# Mutations in a minibinder against a WYL domain-containing protein

Target, a WYL domain-containing protein from Gammaproteobacteria: MARLMQELVKYLNYLEVPVQVEDYSTRYPELGSLKQKDYKVSTDGFGGLADIDKLRHINITFYCEGAGVLEYVVRGKTDIEREISFLHFKRLTSKTLRIPGHKKHDALKFLVDRKIPVRLRFEVDYENSLIKVIINNYSQFSIFTELWKAEEIDHDFLDMVTRYLLRQDSEFIKPEMSDEARKALRKKLAAIKRSERRFF

Starting binder: DTFEELVQVIADEAFEAPDDKSFKITLKAARRVQSNKKRFEDPEISEELLEAVKLAIEEGGGAEELEKLVEEFL

The predicted pose of the binder on its target:
């Protein structure tokens, strides 16, 4: 498992091919064509080779980036609050400008960088032989979480992740094979935690 | 890092809320977790709350249920 993740890091650091992203989001159709840039891989653990079984987290990050800024106006107090909060939680760099003749809560202009941070995070659960995959902002500003069995982590898995990152296909995300199995696994984990806690 | 996931999962429910009332209640719950970083950085607390939140969402729980869950763990 850890060896395969190190190979994934090696392959990702080798990638220099630009990837085009079209139609990233229905929320902001004017985002236009974006390019994937600035790939980075990081890990956290307790040290060197002697502690390799304590490597618990691998993060793959990059940006989907376009030229210039996205400019628009939002009206109404609640819709302005919703927009400010959305940009904050999705980690989009932005600024706001007052519109002459309007109070701040009546209408506000937004200037949003066309630079979307994407993260794939792999968390190893050694006790249950599982890998939790958390994907932020790959498309539609979504968060997606998936569970994989440790035995499924091989060179085919690395190839699926690579093709997913290159936007070549989404075999890595397999709803048919895993929907009921994943649901059952999540219910088993939740049931174990409920039996250990008074609050449920 | 479970802290970040916990905040994001609750916030996404707020952005998917069916009305303004549910949006505000759910967003408030997300912000309470965010503002209590010391409490929810503890993996034992944050993992337990995250699983409870995910279960509540899967079972169709509303904004008030998510608010209650966050309160129980403060």
């Amino acid at each position: 498992m850890a060896r395969l993740m190190q190979e994934l890091v090696k392959y990702l650091n080798y990638l220099e091919v630009p990837v085009q992203v079209e139609d990233y989001s229905t929320r902001y159709p004017e985002l236009g064509s974006l390019k994937q840039k600035d790939y980075k891989v990081s890990t956290d653990g307790f040290g060197g080779l002697a502690d390799i079984d304590k490597l618990r987290h691998i993060n793959i990050t990059f940006y989907c980036e376009g030229a210039g800024v996205l400019e628009y106006v939002v009206r109404g107090k609640t819709d302005i609050e919703r927009e400010i909060s959305f940009l904050h939680f999705k980690r989009l760099t932005s600024k706001t400008l007052r519109i002459p003749g309007h109070k701040k809560h009546d209408a506000l202009k937004f200037l949003v960088d066309r630079k979307i941070p994407v993260r794939l995070r792999f968390e190893v659960d050694y006790e249950n032989s599982l890998i939790k995959v958390i994907i932020n902002n790959y498309s539609q500003f979504s968060i997606f979480t998936e569970l994989w069995k440790a035995e499924e982590i091989d060179h085919d898995f690395l190839d699926m992740v690579t093709r997913y990152l290159l936007r070549q296909d989404s075999e890595f995300i397999k709803p048919e094979m895993s929907d009921e199995a994943r649901k059952a696994l999540r219910k088993k984990l939740a049931a174990i935690k409920r039996s250990e806690r008074r609050f449920f | 890092d479970t802290f970040e996931e916990l905040v994001q999962v609750i916030a996404d429910e707020a952005f998917e809320a069916p009305d303004d009332k549910s949006f505000k209640i759910t967003l408030k719950a997300a912000r309470r977790v965010q503002s209590n970083k010391k409490r929810f950085e503890d993996p034992e607390i944050s993992e337990e709350l995250l699983e409870a939140v995910k279960l509540a969402i899967e079972e169709g729980g509303g904004a008030e249920e998510l608010e209650k869950l966050v309160e129980e763990f403060l």

All structures and binding effects here were predicted rather than measured, and experiments might show something different.

## Step 1: E5N + L27Y

In the starting binder, the first reference, E5 formed a salt bridge with target K132, hydrogen-bonded to T145 and rested against I143. Binder L27 lay against target S85 and F89. Mutating both was predicted to be harmful.

The binder shifted, with N5 meeting target I134 and I143 and Y27 adding a hydrogen bond to target S85. Losing glutamate's charge and reach may have outweighed that gain.

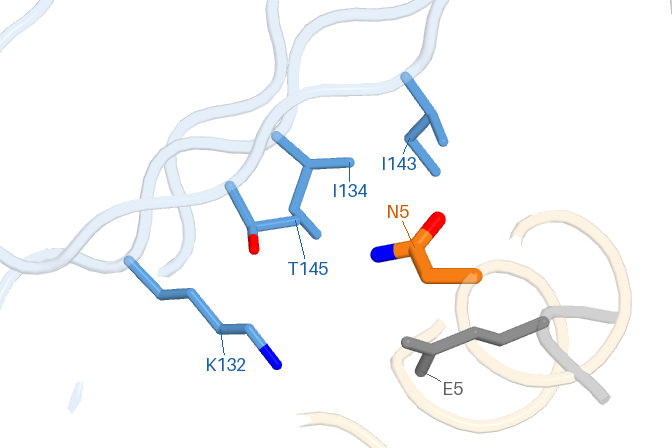
E5N beside target K132, I134, I143 and T145, with the old side chain gray, the new one orange and target residues blue. In every panel, a dashed line is a polar contact in that particular model; the text goes by what most predictions agree on, which may be fewer bonds.

## Step 2: E4D + E51Q

Binder E4, in helix 1, paired with target R91 and R119, while binder E51, in helix 4, touched target K193. These mutations were predicted to be helpful, and both entered the reference.

D4 kept the salt bridge to target R119, Q51 had no lasting contact, and binder E47 gained a salt bridge to target K132. A shorter acid apparently sufficed beside the arginines, though neither mutation could be credited alone.

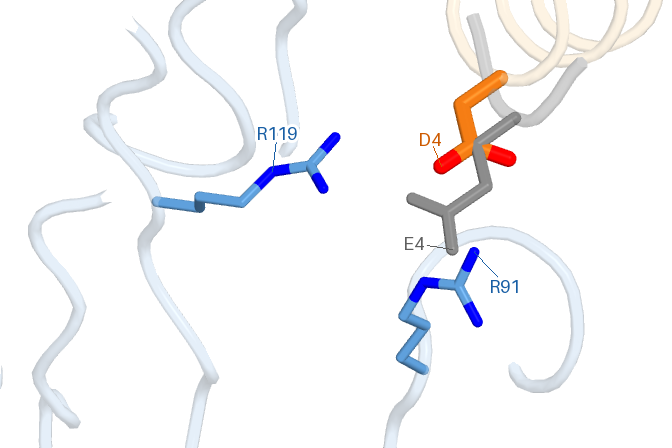
E4D with target R91 and R119.

## Step 3: T2I + F23Y

Binder T2 only grazed target E123 and K132, whereas F23, in binder helix 2, sat against target T78, E81 and R82. The pair was predicted to be very harmful.

The variant could not be placed reliably on the target. Tyrosine's hydroxyl may have fitted poorly against the target helix, but T2I could also have been responsible.

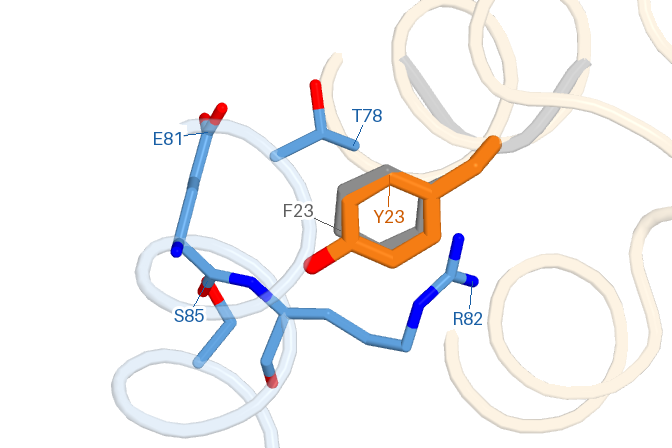
F23Y with target T78, E81, R82 and S85, the variant overlaid on the reference pose.

## Step 4: E5A + L27K

Binder E5 engaged target K132, I143 and T145, and binder L27 covered target S85 and F89. The prediction for replacing them was a harmful effect.

A5 only brushed target I143 and T145, while K27 exchanged leucine's packing for a salt bridge to target E81. Binder D4, D20 and R31 also lost salt bridges, so the new charge pairing probably repaid too little.

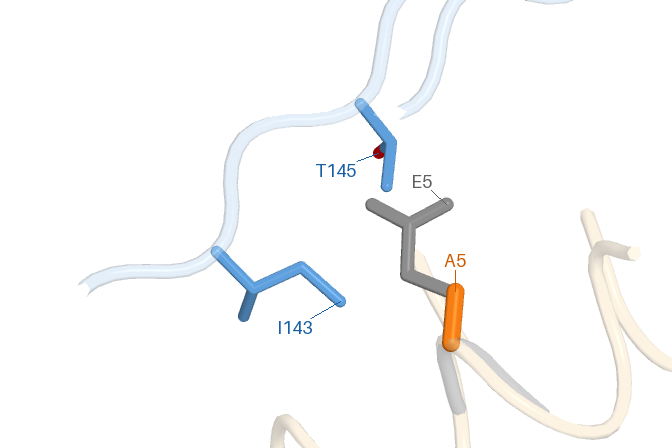
E5A with target I143 and T145, the old binder overlaid on the new pose.

## Step 5: Q34E + K54R

Binder Q34, in helix 2, leaned on target F89, and binder K54, in helix 4, scarcely reached target T145. This combination was predicted to be helpful and became the reference.

E34 stayed against target F89 and added a hydrogen bond to H88, while R54 hydrogen-bonded to target T145. Either bond could explain the gain: carboxylates are good acceptors, and arginine is a far-reaching donor. Binder E47 lost its salt bridge to target K132.

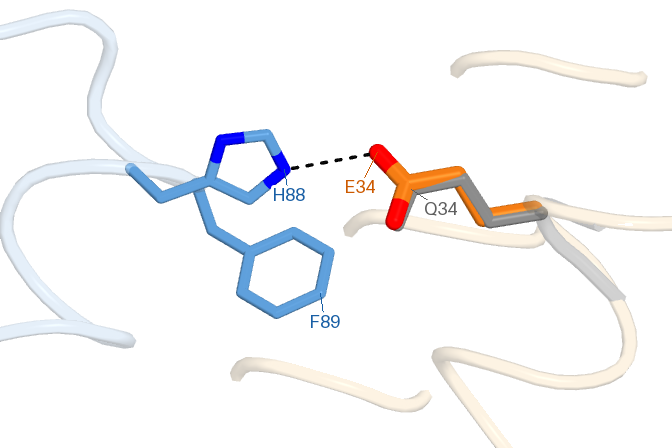
Q34E with target H88 and F89, the old binder overlaid on the new pose.

## Step 6: D1T + K68S

Binder D1 hydrogen-bonded through its backbone to target E123, and K68, in binder helix 5, had no stable target partner. The mutations were predicted to be harmless but brought no gain, so the reference stayed.

T1 kept the same bond, presumably because it needed no particular side chain. S68 remained off the interface.

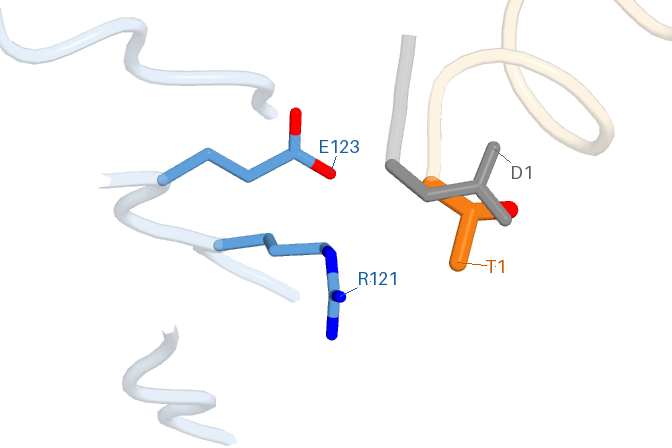
D1T with target R121 and E123.

## Step 7: A14P + L69V

Binder A14, in helix 1, lightly touched target R82, while binder L69, in helix 5, made no regular target contact. A strongly harmful effect was predicted.

Neither position changed its contacts, yet the binder moved and its D20 and K24 stopped packing against target T78. Proline, lacking a backbone amide hydrogen, may have distorted helix 1, and valine may have disturbed the binder's own packing.

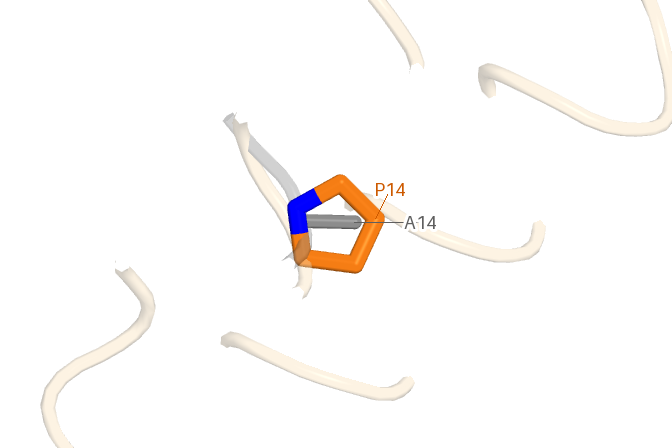
A14P, with no target residue near enough to draw.

## Step 8: A11R + A52M

Binder A11, in helix 1, sat against target F89, and binder A52, in helix 4, had no persistent contact. Enlarging both was predicted to be very harmful.

R11 still met target F89, and M52 reached target L185, K188, L189 and I192. However, the pose changed, binder D4 and E5 lost their salt bridges, and binder V7 left target F89. Added bulk at either site may have displaced helix 1.

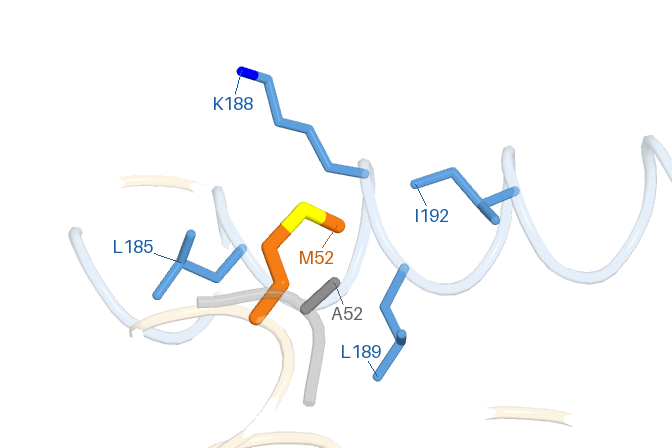
A52M with target L185, K188, L189 and I192.

## Step 9: E58I + E72D

Binder E58, in helix 4, skimmed target R182, while binder E72, in helix 5, lacked a steady partner. This step was predicted to be neutral and was not kept.

I58 made only glancing contact with target M177 and L185, and D72 stayed unengaged. Both positions were probably too peripheral to matter much.

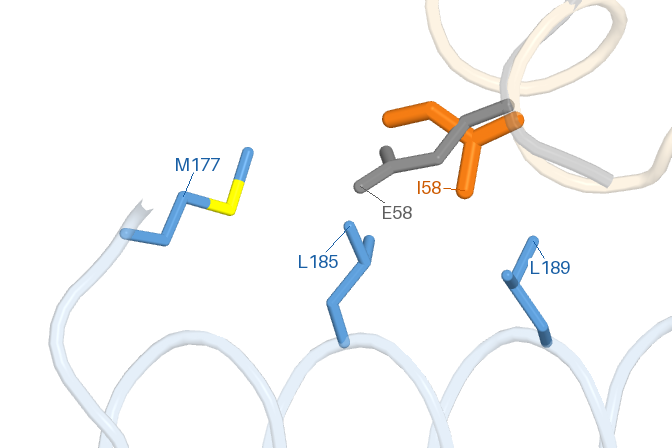
E58I with target M177, L185 and L189, the old binder overlaid on the new pose.

## Step 10: F23H + L50N

Binder F23 spanned target T78, E81 and R82, and binder L50, in helix 4, just reached target K132. Together the mutations were predicted to be severely harmful.

H23 retained only target R82, N50 made no lasting contact, and binder D20 and K24 came away from target T78. The smaller, more polar ring likely covered this surface less well, although asparagine could also have destabilized helix 4.

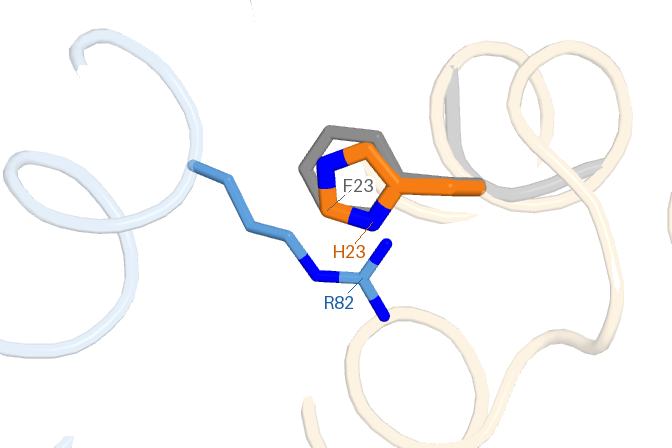
F23H with target R82, the old binder overlaid on the new pose.

## Step 11: E5Q + L27K

In the reference, binder E5 contacted target K132, I134 and T145, and binder L27 lay across target E81, S85 and F89. The predicted effect was very harmful.

Q5 kept only the packing against target I134, while K27 paired with target E81 but left F89. Glutamine matches glutamate in size, so its lost bonds suggested a need for charge, though L27K may have shared the blame.

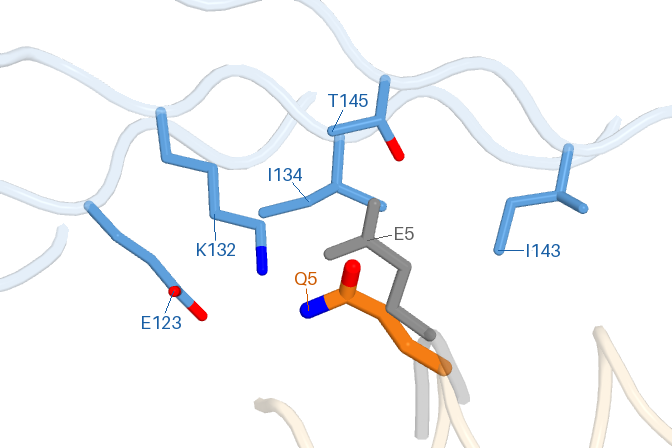
E5Q with target E123, K132, I134, I143 and T145.

## Step 12: D1M + E5D

The backbone of binder D1 bonded to target E123, and binder E5 held target K132, I134 and T145. These replacements were predicted to be highly harmful.

In a shifted pose, M1 lay against target R119 and R121. D5 paired with target R119 instead of K132 and sat near the like-charged E123. Charge alone thus seemed insufficient at position 5, although M1 could also have driven the shift.

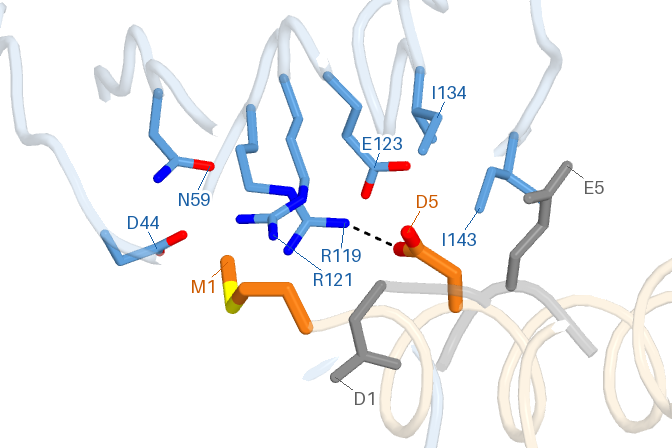
D1M + E5D with target D44, N59, R119, R121, E123, I134 and I143.

## Step 13: D4I + E71Y

In this reference, binder D4 formed its salt bridge with target R91, and binder E71, in helix 5, had no stable contact. The pair was predicted to be very harmful.

I4 merely grazed target R119, Y71 found no partner, and the binder moved, its F23 and K24 leaving target T78. The likelier cause was removing an acid from beside the target's arginines.

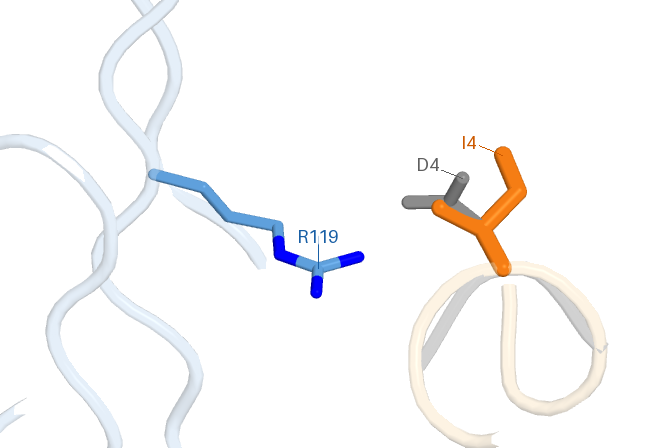
D4I with target R119, the old binder overlaid on the new pose.

## Step 14: E34Y + E71Y

Binder E34 hydrogen-bonded to target H88 and touched F89, while binder E71 lay off the interface. Tyrosine at both positions was predicted to be strongly harmful.

Y34 rested on target H88 without the hydrogen bond or the F89 contact, which may explain the loss. Y71 remained unengaged, but its presence in step 13 too left open a cost of its own.

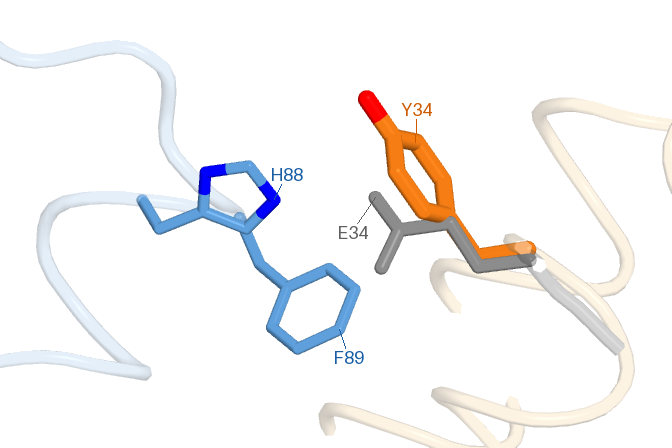
E34Y with target H88 and F89.

## Step 15: K24R + E34R

In binder helix 2, K24 leaned on target T78, and E34 engaged target H88 and F89. The prediction for the two arginines was a very harmful effect.

R24 gained a hydrogen bond to target T78 and a salt bridge to E81, and R34 kept glutamate's contacts. However, binder F23 lost target T78, and binder L27 lost target E81. R24 may have crowded its neighbors, while the contacts at position 34 offered no explanation.

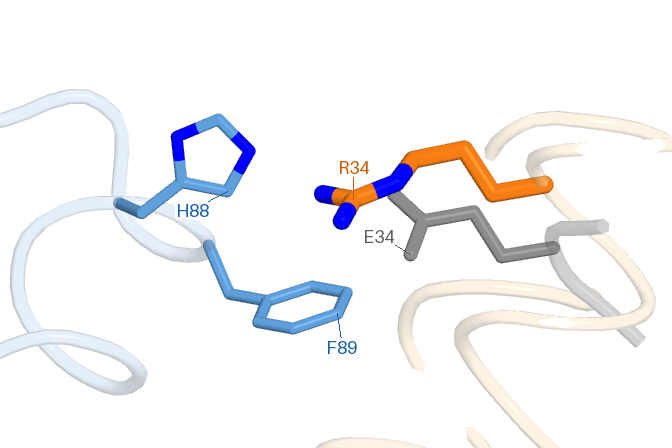
E34R with target H88 and F89.

## Step 16: K68Y + F73Y

Neither K68 nor F73, both in binder helix 5, touched the target consistently. Mutating them was predicted to be harmless, with no advantage, and the reference was retained.

The tyrosines also stayed clear of the interface, which probably explained the tolerance.

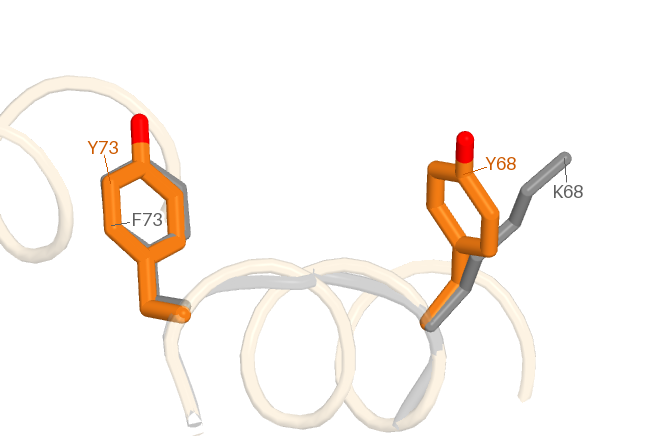
K68Y + F73Y, the old binder overlaid on the new pose, with no target residue near enough to draw.

## Step 17: D20L + E59H

Binder D20, in helix 2, touched target T78 and formed a salt bridge with R82. Binder E59, in helix 4, had no regular partner. The mutations were predicted to be severely harmful.

No reliable pose emerged, so new contacts could not be read. Leucine's inability to pair with the charge of target R82 was a plausible cause.

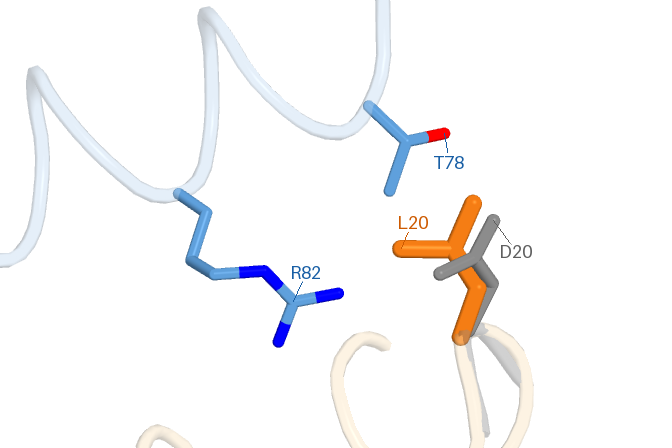
D20L with target T78 and R82, the variant overlaid on the reference pose.

## Step 18: D12M + E34L

Binder D12, in helix 1, formed a salt bridge with target K90, and binder E34 met target H88 and F89. Making both hydrophobic was predicted to be very harmful.

The binder's placement became uncertain. Neither new side chain could reproduce the acids' polar bonds, so either mutation might have removed an anchor.

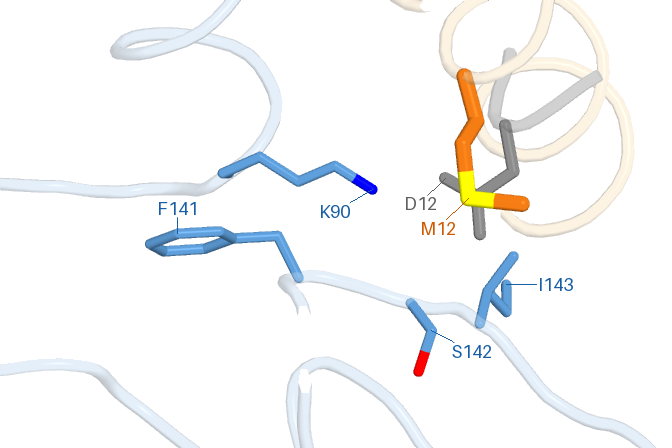
D12M with target K90, F141, S142 and I143.

## The final design: E4D + Q34E + E51Q + K54R

The reference from step 5 was the best design overall. It was predicted to be far better than the start, with a confidently modelled interface.

Final binder: DTFDELVQVIADEAFEAPDDKSFKITLKAARRVESNKKRFEDPEISEELLQAVRLAIEEGGGAEELEKLVEEFL

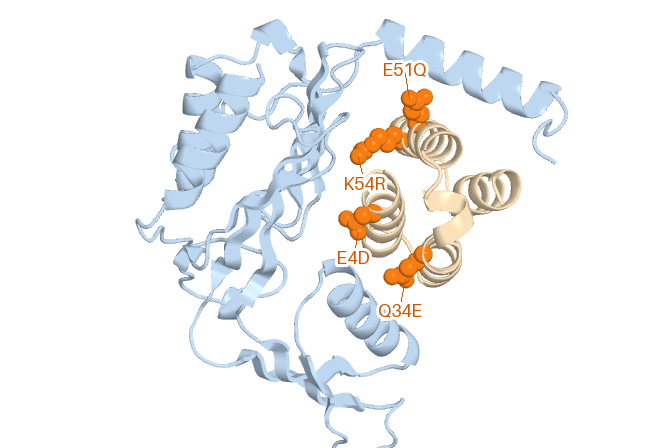
The final complex, with the target pale blue, the binder pale orange and side chains differing from the start as orange spheres.

## What this target wants from a binder

The predictions favored nonpolar packing along the target helix from T78 to F89. Binder V7, A11, F15 and L27 gathered around target F89, while binder F23 covered target T78, E81 and R82. The preferred designs kept a small residue at binder position 11, phenylalanine at 23 and leucine at 27.

Around that patch, the predictions favored binder acids: D4 for target R91 or R119, D12 for target K90, D20 for target R82 and E34 for target H88. Binder position 5 appeared to need glutamate's length as well as its charge to reach target K132 and T145. Binder R31 and R54 supplied hydrogen bonds to target S85 and T145, respectively.

The predictions disfavored hydrophobic replacements for those acids, proline in helix 1, and larger side chains that won new contacts while existing ones were lost. Binder positions 1, 58, 68, 72 and 73 tolerated the substitutions tried. Because every step combined two mutations, each preference at a single position remained an inference.